Study problems on a designed binder for SlmA

A small helical protein that must hold on to the nucleoid occlusion factor SlmA faces a mixed surface, where greasy and aromatic side chains sit among hydroxyl groups and charges of both signs. SlmA is a bacterial DNA-binding protein that helps keep cell division from cutting across the chromosome. The binder needs nonpolar side chains for the greasy patches, polar partners for the rest, and a close fit between the two surfaces. Every structure and every verdict below comes from computation, and no experiment stands behind them.

Target, SlmA: MQVLKDEVRLQILQVAEKLFCEKGFLETTTRGIAKEVGISVSNLYLYYENKEMLFNAVADPIFHEFVTGFQKLMTHEDQTEELNQNISFVIGKMIAVSKGKFLLIFEKSKGTRYEGFREEIIALVQKHVMEQMNDKVDDKALMSKIFAQNLIEGIIAVVKAHGSEEELQQNLQHLTNFYAKGIRQFLK

Starting binder, 63 residues: DEAIDELLEEKLAEKIKELEAQIKEYKDSGGEYGPSDDPYLEMLKDEYEEAKEAYEEVKRRRR

This is the structural model for those sequences.
């Protein structure tokens, strides 16, 4: 049967998401996706012209949801301490749905138009923190950059650690509290 | 459907030519990775071989 079926399209998306989350964009092959779905490579091409189009179909809604939620955080005149807690809440919601989707955004998108996303988020956090820094900080750009980079890397490390969902939430809370207390002395 | 297979064959032939050009351009640019562990180049080669296999499959179906 060479007609397009929604059932097959959904199966392709489900398998593609799994493999992209496990191996990343560059190491996942169209042949591997087709094999796991149980279709030929030629049949897969009826649905998606290339691997990048398939990745975008999986990733676009994930990135959109994250960016939308993150932009709302940045437009509220929240203090940096509240921002850390809100970031932890947003990340926690994504992990509750899928840990793999979180790691797809931050670690598994190399080779795609999303590969710079981690740096974009770091820059947004840096900007927000720097705007709230007091006059005790001589080099606001440097200190806000270090804070943002270390917070984001710490969150990624906590998510990658193997543990229960409850342990993951506890560790995220510990991490964000650590950084919130550490930066407080430099905030207005 | 014969019309679908005809379109797919044409699209795969175009895709193969595009991938050949992409691989050549990437190699000529020097790449950012070492020769034996360049995952972007390996991805392009995999896509090229996959497109060729799909193209031959469609051709067999049409004969």

On the target, the site is built mainly from helix residues F25, L26, T30, R31, V41, S42, Y45, L46 and K51, with M1, Q2, T29, E49 and N50 in nearby loops. The binder offers two helices, called helix 1 and helix 2 here. The starting design has no reliably predicted placement on the target, so its own contacts cannot be described. It serves as the first running best.

Problem: The first mutant is D5N/V58A. D5 lies near the beginning of helix 1 and V58 near the end of helix 2. One mutation removes a negative charge, and the other trims a nonpolar side chain. Do they help a binder that has no settled position?

Solution: The pair is expected to reduce affinity, so the starting design remains the running best. Neither N5 nor A58 gains a dependable contact, because the mutant has no trustworthy placement either. With no contacts to compare, the cause stays open.

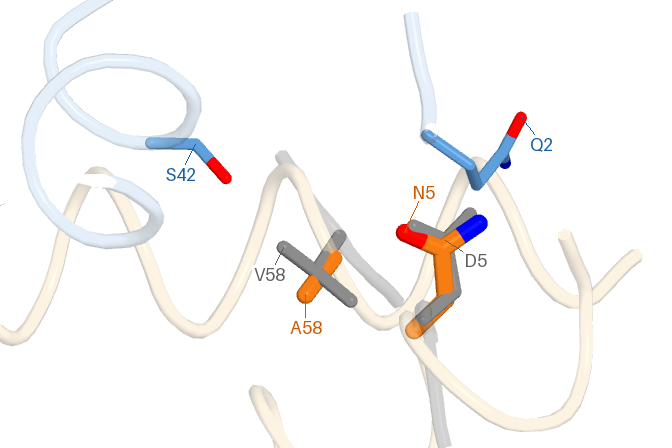
Close-up of D5N/V58A, with the old side chains in gray, the new ones in orange and target residues Q2 and S42 in blue. These views use one predicted model apiece and draw its polar contacts as dashes; some don't hold up in repeat predictions, and the text doesn't count them.

Problem: I4, in the first turn of helix 1, is a nonpolar residue with no reliable contact in the starting design. The mutation I4Q gives it a polar side chain of similar length. What happens to the prediction?

Solution: The mutation is predicted to be advantageous, by a large margin, and I4Q becomes the running best. Q4 now packs against the target's L46, and the contacts of the binder as a whole can be read. Perhaps a polar side chain suits this exposed end of the helix better than a greasy one.

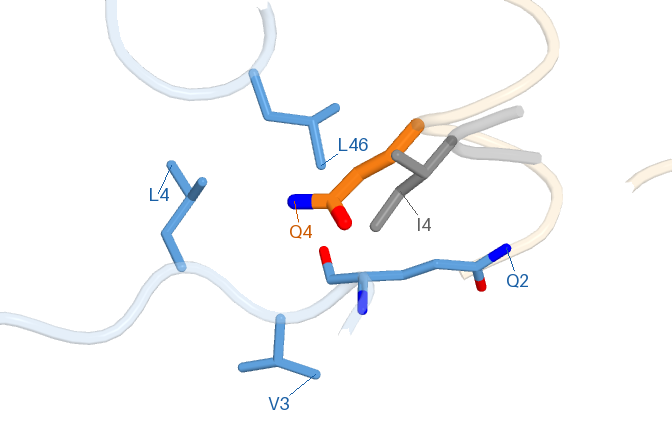
Close-up of I4Q, with target residues Q2, V3, L4 and L46.

Problem: In the middle of helix 2, E50 hydrogen-bonds to the side chain of the target's T30 and to the backbone of T30 and R31, and it packs against both residues. E50W replaces it with the largest aromatic side chain. Is more surface worth more here?

Solution: E50W is expected to reduce affinity greatly, and I4Q stays the running best. W50 actually touches more of the target: it packs against T30, V41, L44, Y45, E49 and N50 and hydrogen-bonds to the backbone of V41. E47 and E53 pick up contacts too, but L8 and K15 on helix 1 lose their packing on Y45. The likely reason is size, with the bulky ring disturbing the fit of the other helix.

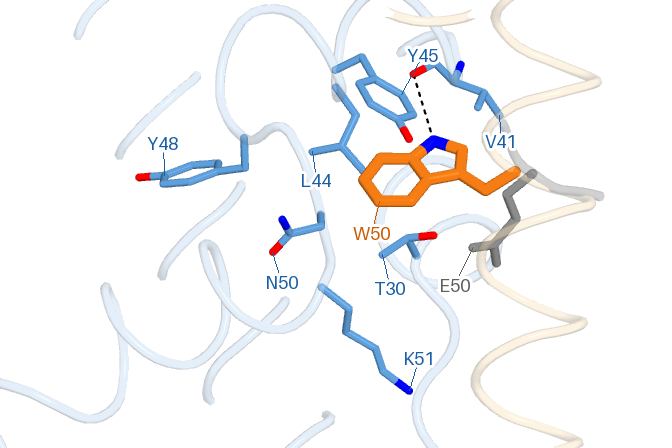
Close-up of E50W, with target residues T30, V41, L44, Y45, Y48, N50 and K51.

Problem: E2, at the start of helix 1, has no steady contact with the target. E2R reverses its charge. Does that matter?

Solution: This mutation is predicted to be tolerated, with no real change, and the running best is kept. R2 finds no steady partner either, which fits a side chain that lies outside the interface.

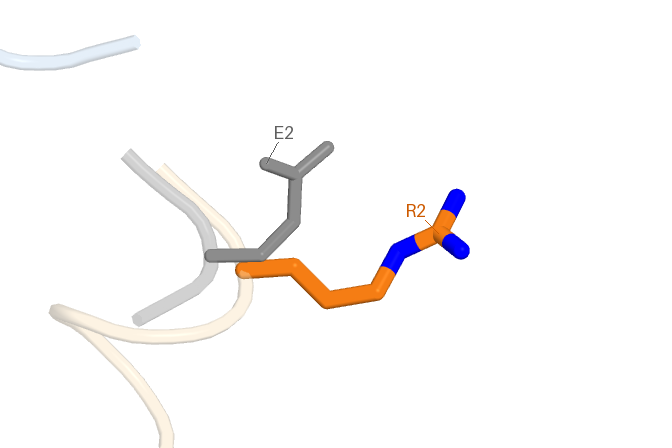
Close-up of E2R, where no target residue is close enough to be drawn.

Problem: E50 comes up again, still with its hydrogen bonds to T30 and to the backbone of T30 and R31. This time the mutation is E50N, which gives a shorter, uncharged but still polar side chain. Can it do the same work?

Solution: E50N is expected to reduce affinity, and the running best does not change. N50 still packs against T30 and R31 and hydrogen-bonds to R31, but the bonds to T30 and to the backbone are gone. Those losses may contribute, though the contacts alone do not settle the matter.

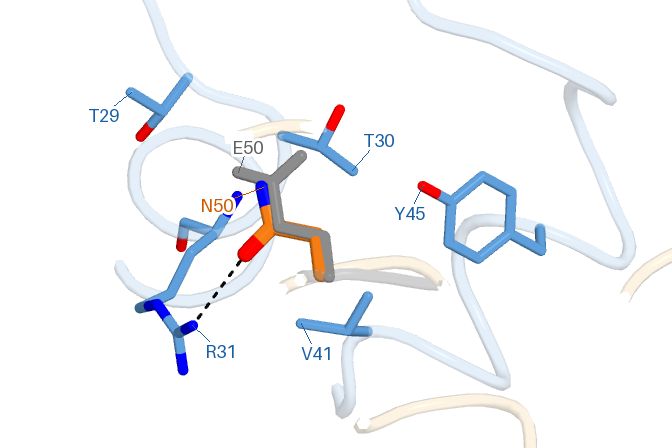
Close-up of E50N, with target residues T29, T30, R31, V41 and Y45.

Problem: The next mutant is D1E/L8G. D1, in the loop before helix 1, makes slight contact with the target's Q2. L8, on helix 1, packs against S42, Y45 and L46. One mutation lengthens an acid, and the other removes a whole side chain. What follows?

Solution: The mutant is predicted to be badly damaging, and I4Q remains the running best. Neither new residue has a reliable placement. A likely reason is that glycine offers no nonpolar side chain to cover Y45 and L46, although the two mutations were not tried apart.

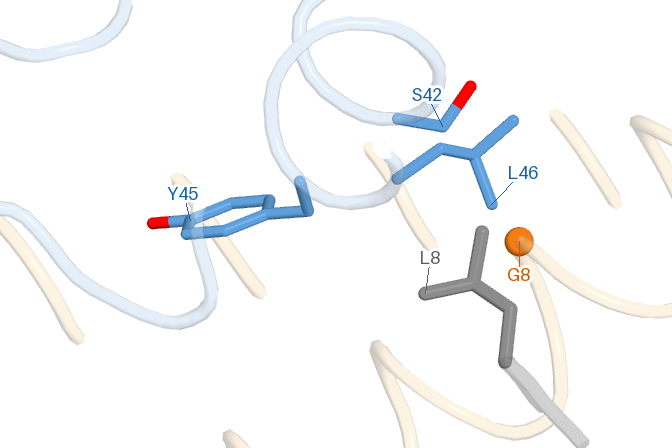
Close-up of L8G, with target residues S42, Y45 and L46.

Problem: In L12Y/E47K, both helices change. L12 packs on the target's Y45 from helix 1, while E47 on helix 2 lightly touches Y45 and K51. The mutant has a larger, aromatic residue at 12 and a positive charge in place of a negative one at 47. How does it fare?

Solution: Affinity is expected to drop sharply, so the running best stands. The mutant has no dependable pose, and so no contacts to report for Y12 or K47. Repulsion between K47 and the target's K51 is one plausible cause, but this pair cannot show which mutation does the harm.

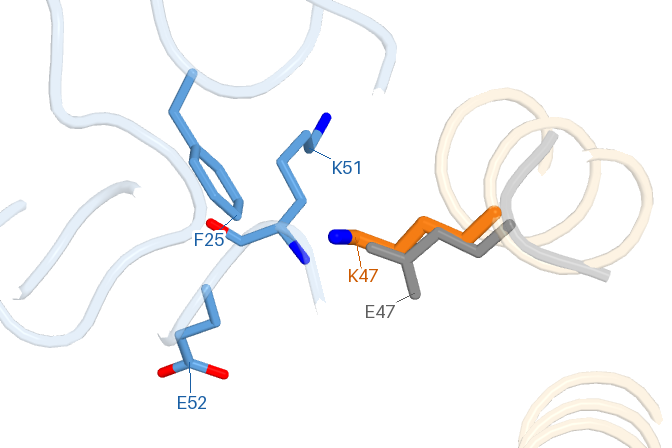
Close-up of E47K, laid onto the earlier design's pose, with target residues F25, K51 and E52.

Problem: K15, on helix 1, packs against Y45. Y40, at the beginning of helix 2, only grazes L26. The mutant K15Y/Y40R puts an aromatic ring at the first position and a long, positively charged side chain at the second. Is the exchange a good one?

Solution: The pair is predicted to be advantageous, and the running best now carries I4Q, K15Y and Y40R. Y15 packs against both Y45 and N50, while R40 lightly touches L26 and G111. Elsewhere, K11 now packs on the target's E49, and E47 hydrogen-bonds to T30 and packs on K51, but D46 loses T29 and E57 loses S42. The aromatic ring probably suits the surface around Y45, though the benefit belongs to the pair.

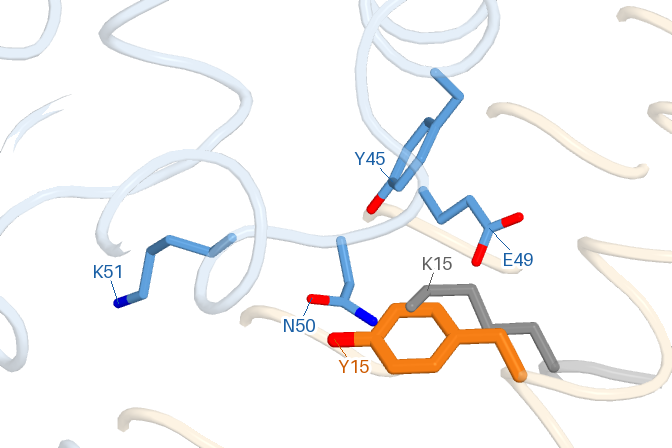
Close-up of K15Y, with target residues Y45, E49, N50 and K51.

Problem: Q4, at the start of helix 1, packs on the target's L46. Q4F offers that leucine a large aromatic partner. Would a greasier contact be better?

Solution: Q4F is predicted to be severely damaging, and the running best is unchanged. F4 has no reliable pose. Like the original isoleucine, phenylalanine is nonpolar, so polarity at this position looks important.

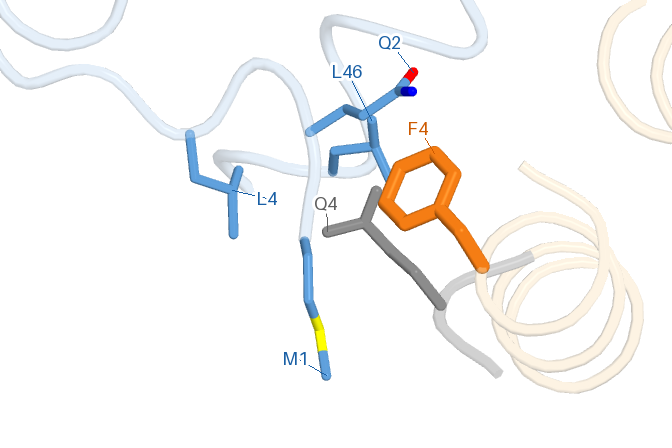
Close-up of Q4F, with target residues M1, Q2, L4 and L46.

Problem: The mutant L12K/A54L changes two residues that both face Y45. L12 packs on it from helix 1, and A54, on helix 2, packs against V41, S42 and Y45. One position becomes charged and the other becomes bulkier. What is the result?

Solution: A large loss of affinity is expected, and the running best holds. No trustworthy pose remains for K12 or L54. A charged lysine is a poor substitute for a nonpolar partner of Y45, and extra bulk at 54 may not fit either; the pair leaves their shares unknown.

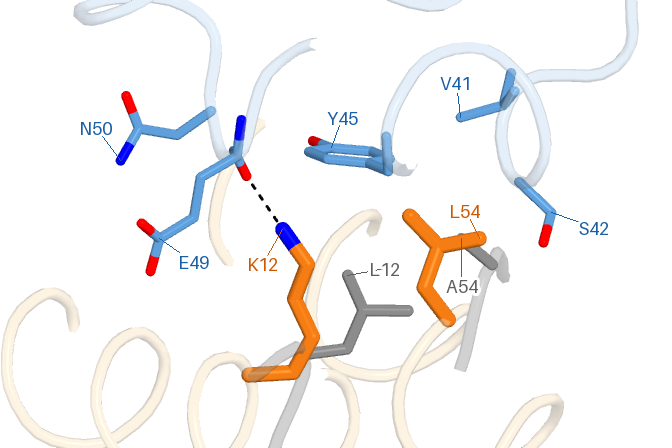
Close-up of L12K/A54L, with target residues V41, S42, Y45, E49 and N50.

Problem: K11, on helix 1, packs on the target's E49 and forms a salt bridge with it. E50, on helix 2, hydrogen-bonds to T30 and to the backbone of T30 and R31, packs on both, and forms a salt bridge with R31. In K11R/E50A, the first residue keeps its charge, but the second loses nearly all its side chain. Can the binder afford that?

Solution: The mutant is expected to enhance affinity, and K11R and E50A join the running best. R11 keeps the packing and salt bridge with E49, while A50 merely packs on T30. D46 now packs on T29, and E57 packs on S42 and hydrogen-bonds to its backbone. A small residue at 50 may allow a closer fit, but the pair does not isolate that effect.

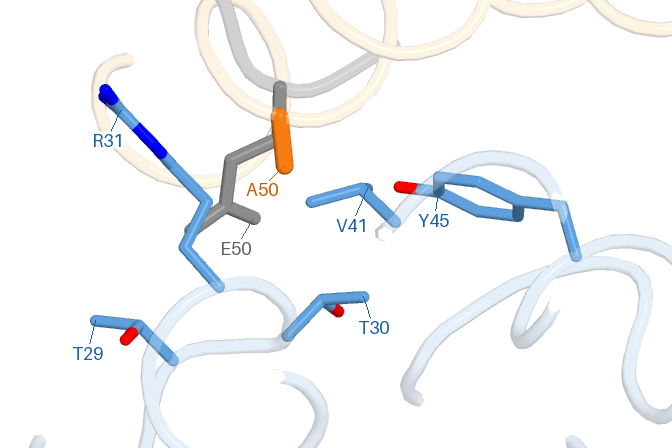
Close-up of E50A, with target residues T29, T30, R31, V41 and Y45.

Problem: Helix 2 changes twice in A51I/R61Y. A51 makes slight contact with Y45, and R61, near the end of the chain, hydrogen-bonds to S42. The mutant has a larger nonpolar residue at 51 and an uncharged aromatic one at 61. Better or worse?

Solution: Worse: the pair is expected to reduce affinity, and the running best stays put. I51 does pack on Y45, but Y61 has no steady contact. On helix 1, Q4 loses its hydrogen bond to the backbone of Q2, L8 loses S42, and R11 loses its salt bridge with E49. Added bulk at 51 may disturb helix 1, although the two mutations cannot be separated.

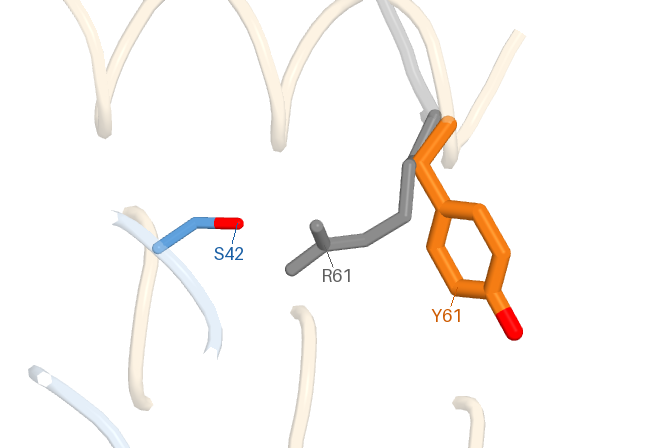
Close-up of R61Y, with target residue S42.

Problem: A50 packs on T30 from the middle of helix 2. A50L, made alone, enlarges this small nonpolar residue. Does the binder gain from the extra surface?

Solution: The mutation is predicted to be strongly damaging, and A50 remains in the running best. L50 packs on T30, R31 and V41, yet M43 loses K51, D46 loses T29, and A54 loses V41. As with tryptophan at this position, size is the probable fault: local contacts increase while neighboring ones disappear.

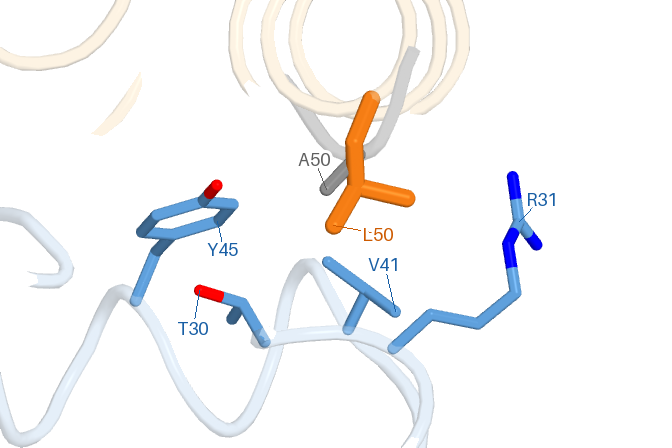
Close-up of A50L, with target residues T30, R31, V41 and Y45.

Problem: The binder's own E49, on helix 2, only lightly touches the target's R31. E49D keeps the negative charge on a shorter side chain. Is the length important?

Solution: Apparently not much. E49D is predicted to be tolerated, with affinity about level, and the running best is retained. The backbone of D49 hydrogen-bonds to R31, while Q4 loses its hydrogen bond to the backbone of Q2. The charge is preserved, which may be why so little changes.

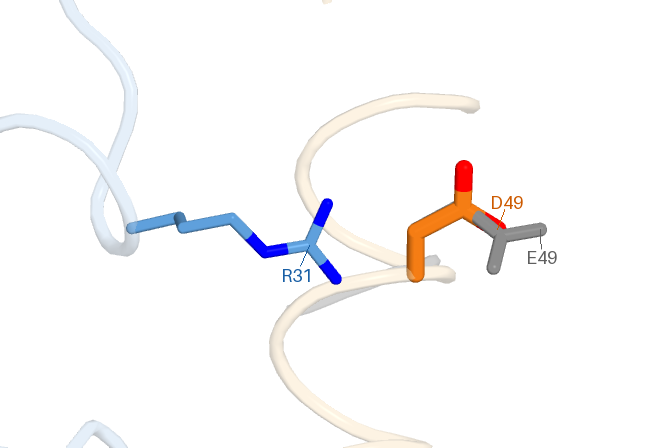
Close-up of E49D, with target residue R31.

Problem: A54, on helix 2, packs against V41, S42 and Y45. A54R places a long, charged side chain there, with no second mutation to confuse the answer. Can the site take it?

Solution: The prediction says no. A54R is expected to reduce affinity greatly, and the running best keeps its alanine. R54 has no dependable pose. The likely reason is that a long, charged side chain does not fit where a small nonpolar one packs closely.

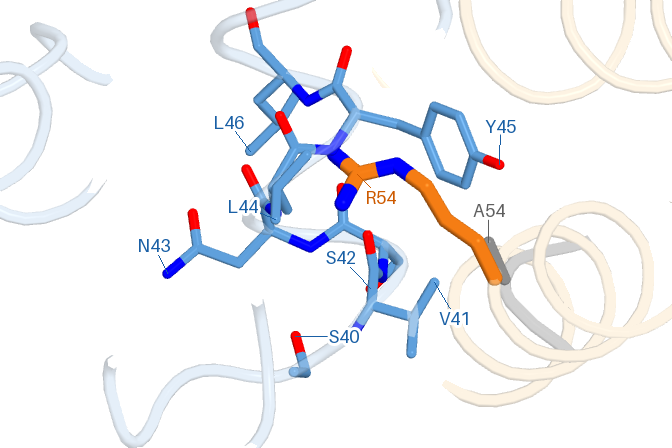
Close-up of A54R, laid onto the earlier design's pose, with target residues S40, V41, S42, N43, L44, Y45 and L46.

Problem: R11M/A51L changes one residue on each helix. R11 packs on the target's E49 and forms a salt bridge with it, and A51 slightly touches Y45. Both replacements are nonpolar. Does the binder gain from becoming greasier?

Solution: The mutant is predicted to be damaging, and the running best is unaltered. M11 only brushes Y45, and L51 packs on it. Y15 gives up Y45 and N50 for E49, the like-charged E18 comes close to E49, and R40 loses its salt bridge with E115. Methionine has no charge to pair with E49, a probable cost, but the effect of A51L is mixed in.

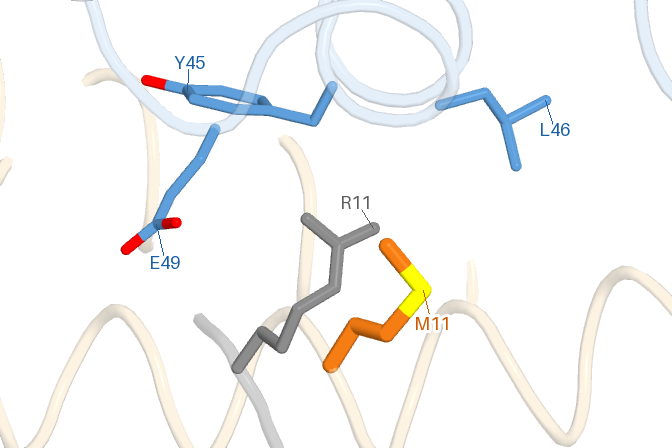
Close-up of R11M, with target residues Y45, L46 and E49.

Problem: The binder's E49 still makes only slight contact with R31. E49Q removes its charge and keeps its size. Does the interface depend on that charge?

Solution: It seems not to. E49Q is predicted to be tolerated, leaving affinity roughly where it was, and the running best is not replaced. Q49 touches R31 just as lightly, so the charge probably contributes little from this position.

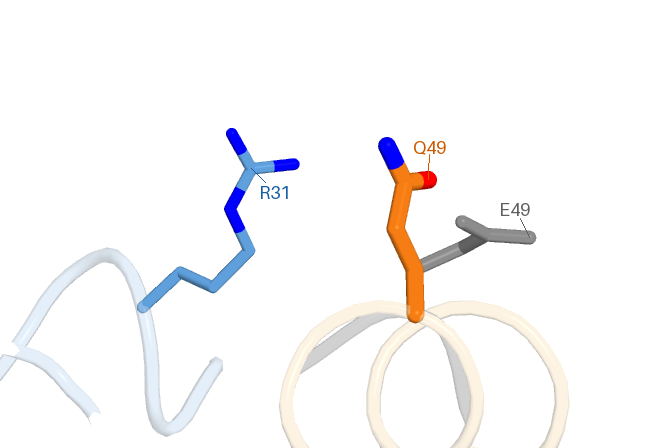
Close-up of E49Q, with target residue R31.

Problem: E47, on helix 2, hydrogen-bonds to the side chains of T30 and Y45 and to the backbone of T30, and it packs on K51. E47A removes most of this side chain in a single mutation. How much rests on it?

Solution: A great deal, according to the prediction. E47A is expected to reduce affinity severely, and the running best keeps its glutamate. A47 has only a light touch on Y45. Alanine has no polar side-chain group to replace those hydrogen bonds, which probably accounts for much of the loss.

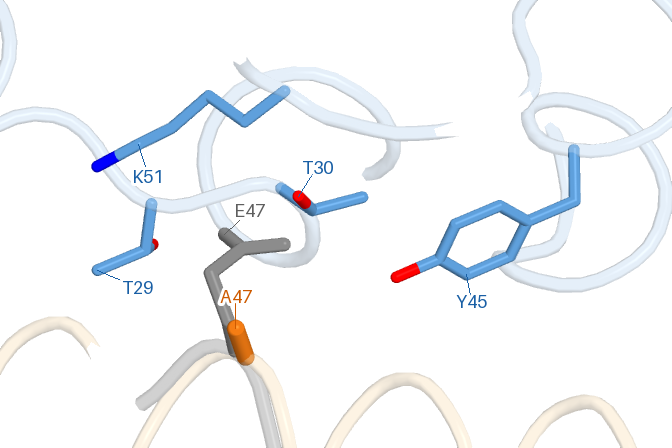
Close-up of E47A, with target residues T29, T30, Y45 and K51.

The overall best is therefore the mutant I4Q/K11R/K15Y/Y40R/E50A, predicted to be far better than the starting design and given a confident interface. Whether it truly binds is unknown.

Final binder: DEAQDELLEERLAEYIKELEAQIKEYKDSGGEYGPSDDPRLEMLKDEYEAAKEAYEEVKRRRR

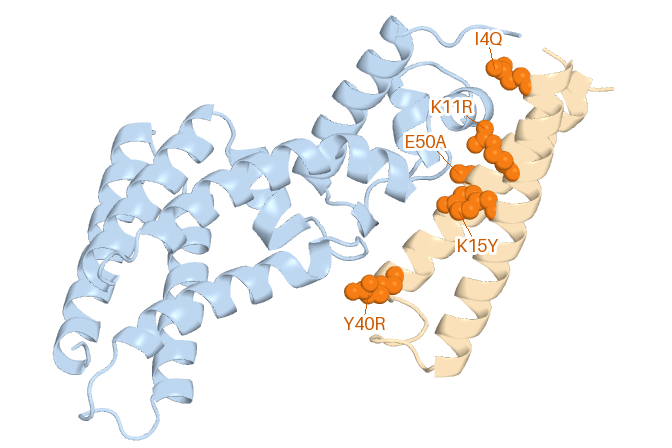
The whole final complex, with the target in pale blue, the binder in pale orange, and the side chains that differ from the start as orange spheres.

What does this target want from a binder? On helix 1, the predictions favor a polar residue at 4, where glutamine does far better than isoleucine or phenylalanine. They favor leucine at 8 and 12 against S42, Y45 and L46, although every replacement there came with a second mutation. A positive charge at 11 suits the target's E49, and tyrosine at 15 suits Y45 and N50, again with the doubt that paired mutations leave. On helix 2, glutamate at 47 is the clearest requirement, since its loss alone is predicted to be very costly near T30, Y45 and K51. Positions 50 and 54 call for small residues: leucine or tryptophan at 50 and arginine at 54 each do great harm alone. Alanine at 51 also looks preferable, but its larger replacements were tested only in pairs. R40 by E115 and L26, and R61 by S42, appear useful without being proven so. Positions 2 and 49 tolerate change and offer little leverage. Above all, the predictions advise against filling the close contact between helix 2 and the target with bulk, because a side chain can gain contacts of its own while the interface as a whole gets worse.